# Side-chain substitutions in a minibinder against FliS

The site considered here mixes aliphatic side chains with charged and polar ones on a largely helical surface. A binder faces the problem of covering nonpolar groups without leaving charges cut off from both water and a partner. The target is the flagellar export chaperone FliS from Gammaproteobacteria, and the binder has 83 residues. All structures and changes in binding are computed, not measured.

Target sequence: MRRAIKMYNHMNAQTQLTDASPHKVIQLLMAGAIDRLIKVSAMMENGSGNYHDTLANAIDIILALNSALDMEKGGEISENLNALYDYMQLQLVQANIEKDHKKVDEVVELIKTIKDGWDQISDQV

Starting binder: SEERILRFVDRILDIIDEDPDANDRIDRAFEEYGVTPRAQRFMRRVIRRRRRALRRGELSDDDDEIDFLAFYLLVNLHGMNDN

Here is the predicted structure of the unmutated complex.
Amino acid sequence: MRRAIKMYNHMNAQTQLTDASPHKVIQLLMAGAIDRLIKVSAMMENGSGNYHDTLANAIDIILALNSALDMEKGGEISENLNALYDYMQLQLVQANIEKDHKKVDEVVELIKTIKDGWDQISDQV
Amino acid sequence: SEERILRFVDRILDIIDEDPDANDRIDRAFEEYGVTPRAQRFMRRVIRRRRRALRRGELSDDDDEIDFLAFYLLVNLHGMNDN
């Protein structure tokens, strides 16, 4: 049962990669981070549920996105985004220590802003 | 090649899901596919989180797809040697 479901999920991911550039992979990861952090913020605010694995997954996504900006060029834009992703990671760690869902909400809005700009690049291709 | 990257990512996820303590198998897969130390560093962080989720029975289908994409991005951008 689990293997069949896992294989189905991996086929869906592979299909998206076959039809899309690495740009699409980054779009999907940004959406995944936003989705998870919205859930984390709600659980943090309500004091309900164990959000720690969901938060850790979102942090891992942010780290993967940050590593993707460590490309062949060290342009000024790439350095600013690296600093922004580092800030997001630090804010999420602090949000968990303080149980402050508003810091999580701030990170959600930052990723949405970055994603909006990233999505517009794919529309021009 | 993209096909080789996809096979590697599937292999790593299978190893993790089959044996959450199989560090030797993970190390051999990294070596066999020539995964760079930088990609390994990021992937091991994700592997640790996935292992915790599996032990708790809390890995969702969405998490599985996200982990697949994260591994693919990390290897695609930071490297796998064609050795």
């Amino acid at each position: 049962m689990r293997r069949a479901i896992k294989m189905y999920n991996h086929m869906n991911a592979q299909t998206q990669l076959t039809d899309a550039s690495p740009h699409k992979v980054i779009q999907l990861l940004m959406a995944g981070a936003i989705d998870r952090l919205i859930k984390v913020s709600a659980m943090m605010e309500n004091g309900s549920g164990n959000y720690h694995d969901t938060l850790a997954n979102a942090i891992d996504i942010i780290l993967a996105l940050n590593s993707a900006l460590d490309m062949e060029k060290g342009g000024e834009i790439s350095e600013n985004l690296n600093a922004l992703y580092d800030y997001m990671q630090l804010q999420l760690v602090q949000a968990n220590i303080e149980k402050d869902h508003k810091k999580v909400d701030e990170v959600v809005e930052l990723i949405k802003t970055i994603k909006d700009g990233w999505d517009q690049i794919s529309d021009q291709v | 090649s993209e096909e080789r990257i996809l096979r590697f990512v599937d292999r790593i996820l299978d190893i993790i899901d089959e044996d959450p303590d199989a560090n030797d198998r993970i190390d051999r897969a990294f070596e066999e596919y020539g995964v760079t130390p930088r990609a390994q560093r990021f992937m091991r962080r994700v592997i640790r989180r996935r292992r915790r989720a599996l032990r708790r029975g809390e890995l969702s289908d969405d998490d599985d797809e996200i982990d697949f994409l994260a591994f693919y991005l990390l290897v695609n951008l930071h490297g796998m040697n064609d050795n």

Each mutant is made from, and compared with, the baseline, meaning the best design so far.

## 1. Ile66 to Lys

The model suggests that Ile66 to Lys, in binder helix 4, lowers affinity. A charge replaces a hydrocarbon, but neither design docks reliably, so no contact explains the loss.

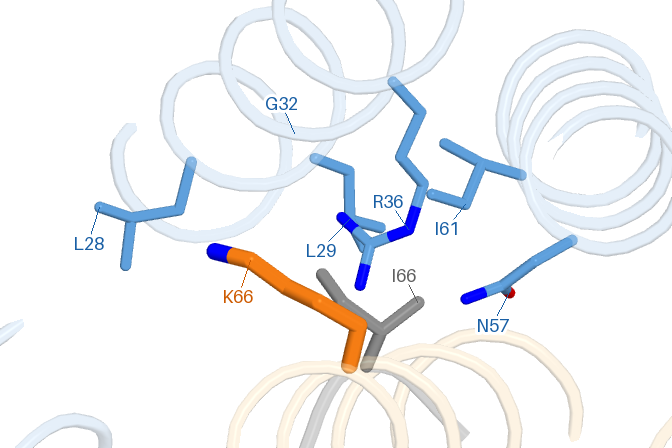
Ile66 to Lys (old side chain gray, new orange), with target residues including Leu29, Arg36 and Ile61 in blue. Each close-up shows one of several predicted models, with close polar atoms joined by dashes; only those that persist from model to model count as bonds in the text.

## 2. His78 to Asn

For His78 to Asn, in a binder loop, the model returns essentially unaltered binding. Placement on the target stays uncertain, and His78 is retained.

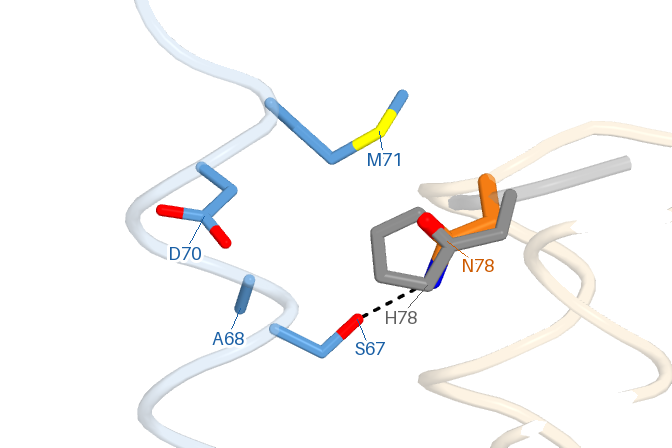
His78 to Asn, with target Ser67, Ala68, Asp70 and Met71.

## 3. Leu73 to Gln

The Leu73 to Gln mutant is predicted to bind worse. Helix 4 becomes more polar, although without a dependable complex the cause remains open.

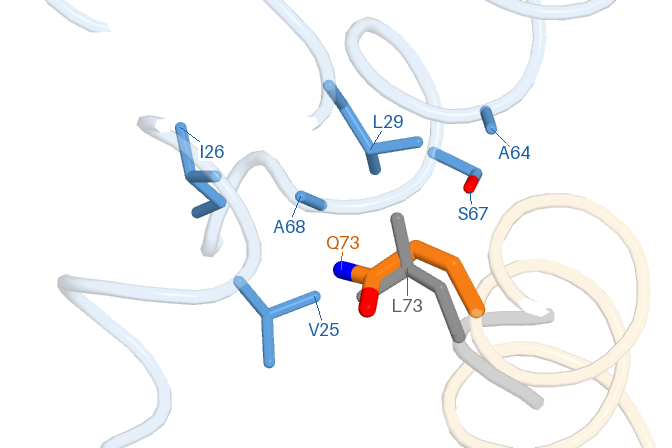
Leu73 to Gln, with target Val25, Leu29, Ala64 and Ala68.

## 4. Arg45 to Leu

Relative to the baseline, Arg45 to Leu seems to disfavor the modelled complex. Helix 3 loses a positive charge, but neither structure is certain enough to identify a partner.

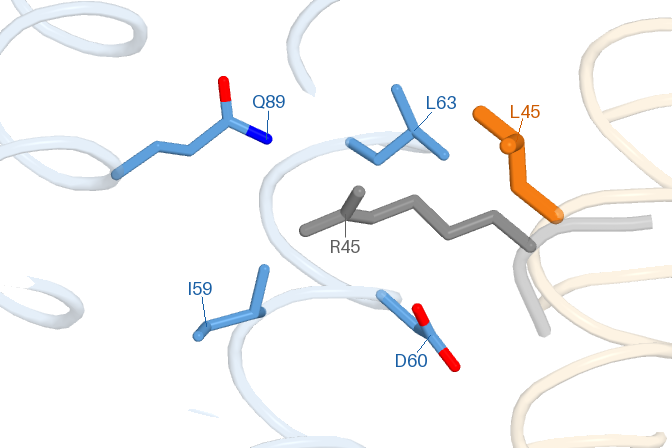
Arg45 to Leu, with target Ile59, Asp60 and Leu63.

## 5. Arg49 to Lys

Once Arg49 to Lys is made in helix 3, affinity is expected to fall. Charge is conserved, so arginine's reach or hydrogen bonding may matter, though the docking is unresolved.

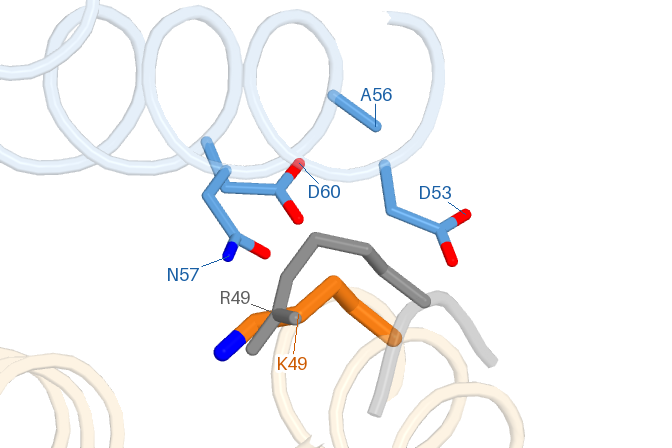
Arg49 to Lys, with target Asp53, Asn57 and Asp60.

## 6. Arg50 to Tyr and Arg52 to Trp

The model suggests that Arg50 to Tyr with Arg52 to Trp leaves affinity lower. These helix 3 substitutions cannot be separated, and no trustworthy interface emerges. The starting design remains the baseline.

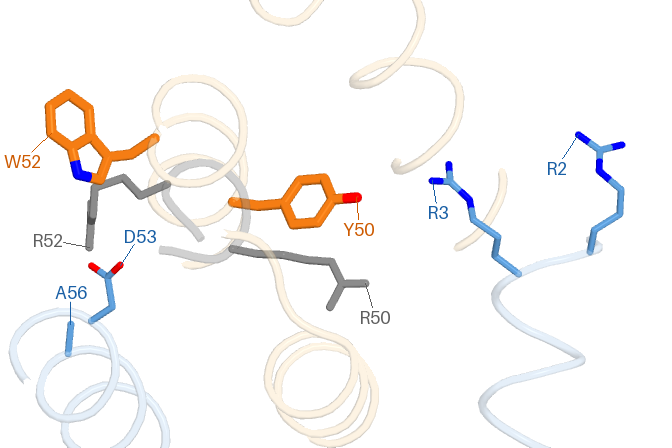
Arg50 to Tyr and Arg52 to Trp, with target Arg2, Arg3, Asp53 and Ala56.

## 7. Glu2 to Gln

For Glu2 to Gln, the model returns improved binding. The binder now takes a defined position, with Gln2 in helix 1 hydrogen bonding to the backbone of target Leu17. An amide can donate a hydrogen bond where a carboxylate cannot, which may explain the gain. This mutant becomes the baseline.

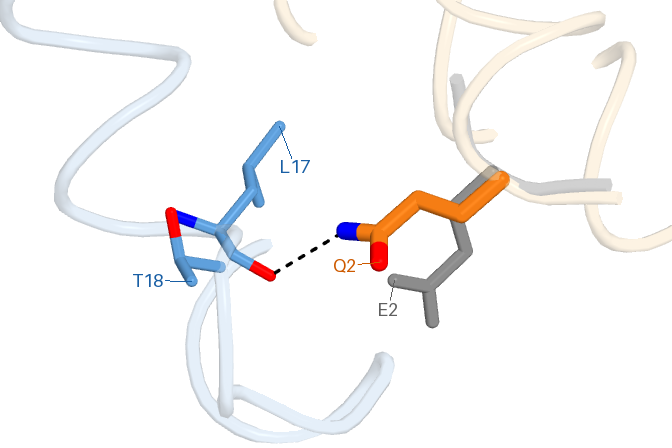
Glu2 to Gln, with target Leu17 and Thr18.

## 8. Glu65 to Lys

The Glu65 to Lys mutant is predicted to bind far worse. Glu65, in helix 4, only grazes target Ala13 and Gln16, yet reversing its charge abolishes reliable docking. Such marginal contacts do not explain so large a loss.

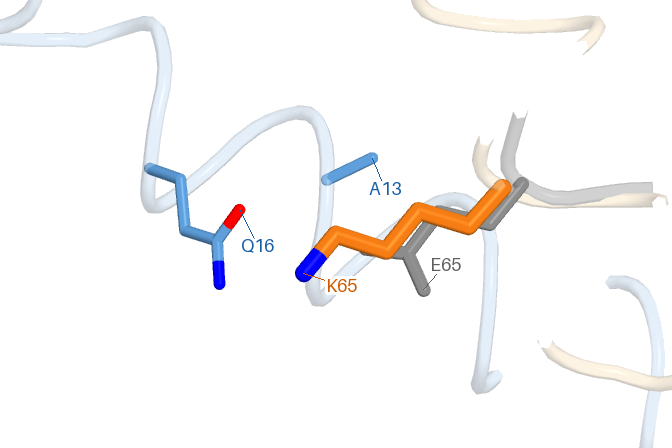
Glu65 to Lys, with target Ala13 and Gln16.

## 9. Leu77 to Glu

Relative to the baseline, Leu77 to Glu is computed to favor complex formation, and it is carried forward. Either loop residue rests against target Ala68, while binder Phe68 loses contact with target Gln14. Neither observation accounts for the improvement.

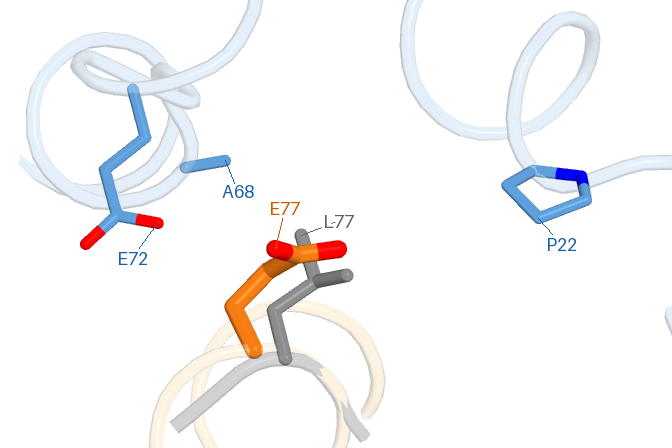
Leu77 to Glu, with target Pro22, Ala68 and Glu72.

## 10. Phe68 to Trp

With Phe68 to Trp in place, expected affinity is far lower. Phe68, in helix 4, lies against target His10 and Ala13, whereas tryptophan finds no lasting partner. Binder Phe42 and Ile66 also lose target Ser67 and Leu29, respectively, suggesting that the larger ring displaces the binder.

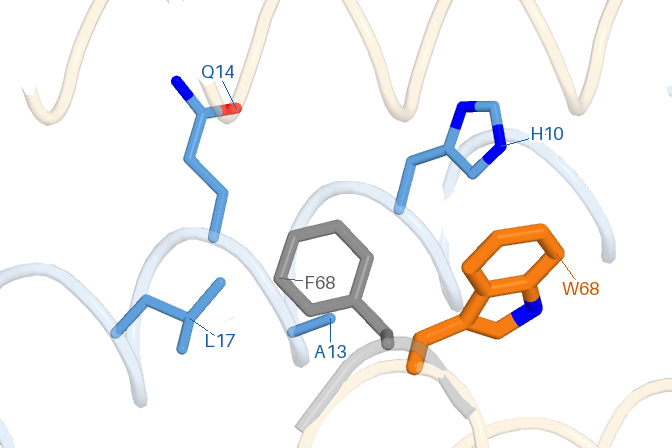
Phe68 to Trp, with target His10, Ala13, Gln14 and Leu17.

## 11. Ala70 to Leu

The model suggests that Ala70 to Leu raises affinity greatly. From helix 4, alanine scarcely reaches target Leu29, while leucine packs against Leu29, Asp60 and Ile61. Binder Phe42 also gains contact with target Ala64. The longer side chain probably fills a largely nonpolar gap, and it joins the baseline.

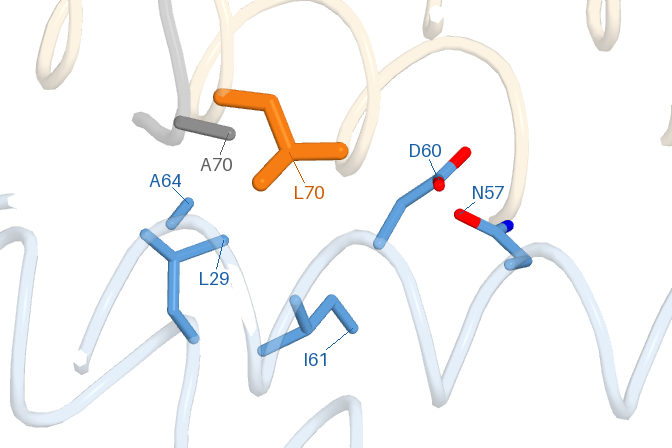
Ala70 to Leu, with target Leu29, Asp60 and Ile61.

## 12. Asp64 to Glu and Leu70 to Val

For Asp64 to Glu with Leu70 to Val, both in helix 4, the model returns impaired binding. Position 64 stays peripheral, brushing target Lys6 instead of Arg2. Of leucine's partners, valine keeps only Ile61.

Binder Asp67 replaces Arg49 in hydrogen bonding to target Asn57, Leu69 gains target Leu17, and Phe42 loses target Ala64. Valine's shorter reach is a plausible cause, but it is not tested alone.

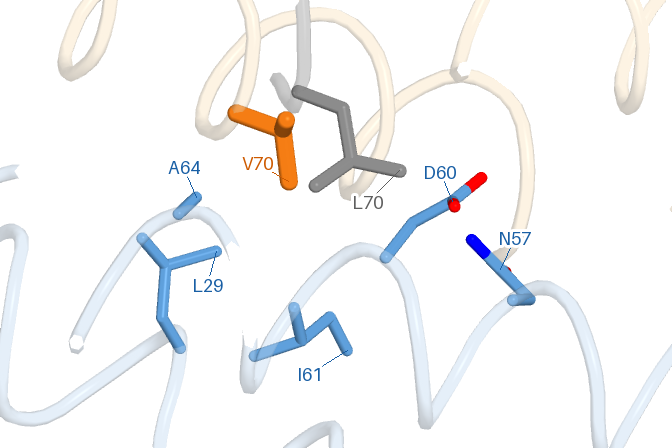
Leu70 to Val, with target Leu29, Asp60 and Ile61.

## 13. Glu65 to Ile

The Glu65 to Ile mutant is predicted to bind about equally well. Glutamate now only skims target Arg3, and isoleucine makes no persistent contact, so little appears to be gained or lost. The baseline stands.

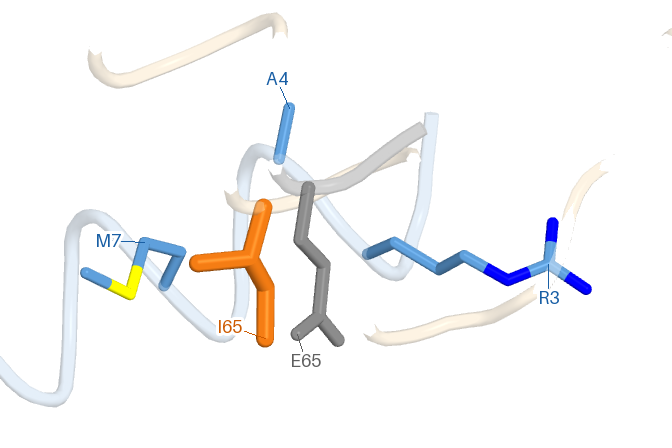
Glu65 to Ile, with target Arg3, Ala4 and Met7.

## 14. Phe42 to Leu

Relative to the baseline, Phe42 to Leu seems to leave modelled complex formation unaffected. The helix 3 ring covers target Leu63 and Ala64, whereas leucine just brushes Ser67. That packing is apparently dispensable here, though Phe42 is retained.

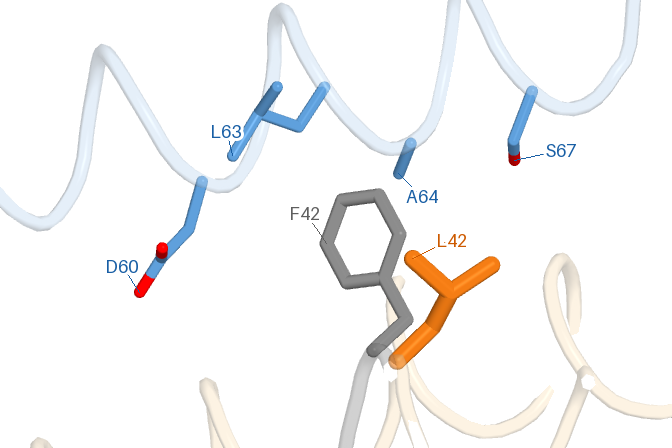
Phe42 to Leu, with target Leu63, Ala64 and Ser67.

## 15. Glu65 to Ile and His78 to Asn

Once Glu65 to Ile and His78 to Asn are both present, predicted affinity is higher. Ile65 packs against target Met7, replacing a glancing contact with Arg3, while Asn78 gives up histidine's packing and hydrogen bonds with target Ser67.

Elsewhere, binder Asp62 gains a salt bridge to target Arg36, and Phe42 and Arg49 settle against target Asp60 and Asp53, respectively. Binder Glu58 no longer sits near the like-charged Asp53, although Arg45 loses target Leu63 and Ile66 loses target Leu29. Each substitution alone is about neutral (Asn78 in the starting background), so together they may reseat the binder. Both are kept.

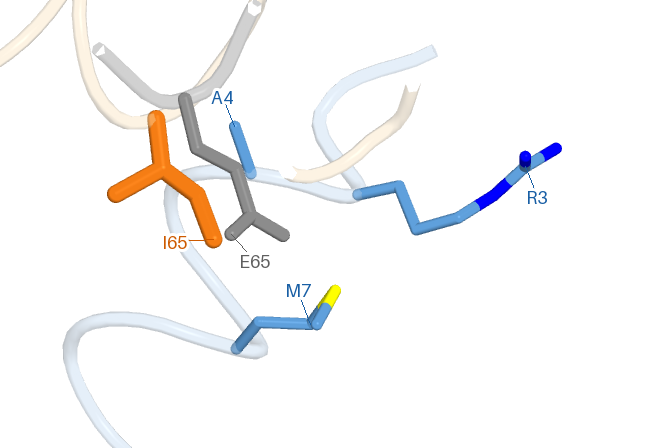
Glu65 to Ile, with target Arg3, Ala4 and Met7.

## 16. Glu77 to Arg

The model suggests that Glu77 to Arg leaves affinity about where it is. Contact with target Ala68 persists, binder Leu13 meets target His10, and binder Asp61 hydrogen bonds to target Asn9. This loop position seems to tolerate either charge, and Glu77 stays.

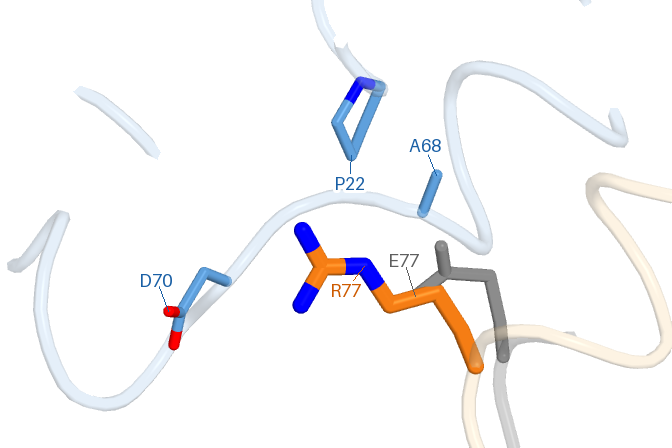
Glu77 to Arg, with target Pro22, Ala68 and Asp70.

## 17. Phe42 to Arg and Tyr72 to Ser

For Phe42 to Arg with Tyr72 to Ser, the model returns impaired binding. Position 42 trades packing against target Asp60, Leu63 and Ala64 for a hydrogen bond to Ser67. In helix 4, serine loses tyrosine's contacts with target Ala20 and Val25, including a hydrogen bond to the Ala20 backbone.

Binder Leu6 gains target Thr18, and target Arg2 forms a salt bridge with binder Asp17 but nears the like-charged Arg50. Losing either ring could explain the decline.

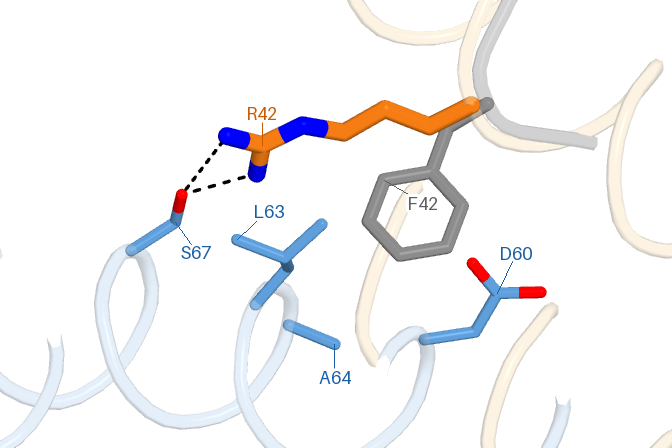
Phe42 to Arg, with target Asp60, Leu63, Ala64 and Ser67.

## 18. Gln2 to Arg and Phe42 to Arg

The mutant combining Gln2 to Arg and Phe42 to Arg is predicted to bind far worse. Gln2 lies against target Asp19 and Ala20 and hydrogen bonds to the Ala20 backbone, whereas arginine hardly engages either. Arg42 again trades packing for a hydrogen bond to target Ser67.

Binder Arg49 loses its packing with target Asp53 and its hydrogen bond to Asn57. Binder Asp62 nears the like-charged target Asp35, although Ile66 regains target Leu29. Arg42 is suspect because both mutants carrying it fare worse, but neither isolates it.

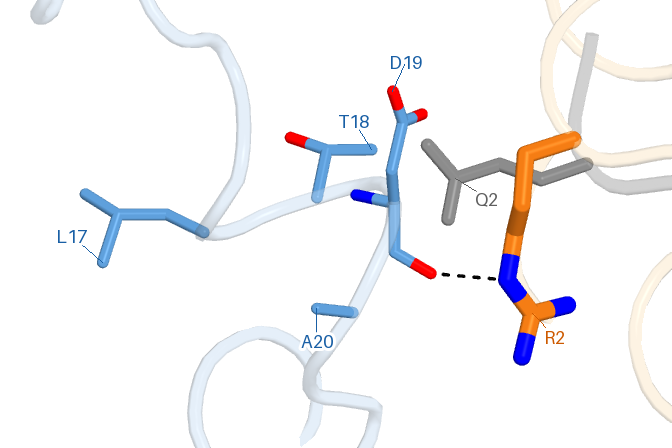
Gln2 to Arg, with target Leu17, Thr18, Asp19 and Ala20.

## The final design and what the predictions favor

Mutant 15 is the best design, predicted to bind far better than the start and with a well-defined interface. It carries Glu2 to Gln, Glu65 to Ile, Ala70 to Leu, Leu77 to Glu and His78 to Asn.

Final binder: SQERILRFVDRILDIIDEDPDANDRIDRAFEEYGVTPRAQRFMRRVIRRRRRALRRGELSDDDDIIDFLLFYLLVNENGMNDN

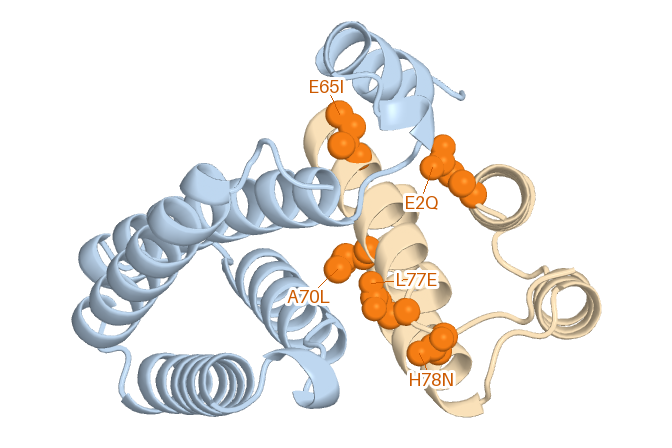
The final complex, with the target pale blue, the binder pale orange and side chains that differ from the start as orange spheres.

The predictions favor a nonpolar face on helix 4. Leu70, the clearest single gain, joins Ile66, Leu69 and Leu73 over the target patch around Leu29 and Ile61. Binder Ile65 and Phe68 cover target Met7 and Tyr8, while the neutral donors Gln2 and Tyr72 hydrogen bond to the backbone of target Ala20.

Complementary charges border this core. Binder Arg45 and Arg49 pair with target Asp60, Arg52 and Arg56 with target Asp53, and Asp62 and Asp63 with target Arg36. Position 42 accepts phenylalanine or leucine, and position 77 either charge.

The predictions disfavor lysine at 65 or 66, glutamine at 73, tryptophan at 68, leucine at 45 and even lysine at 49. On the weaker evidence of paired substitutions, they also argue against shrinking positions 70 and 72, placing aromatic rings at 50 and 52, or putting arginine at 2 or 42.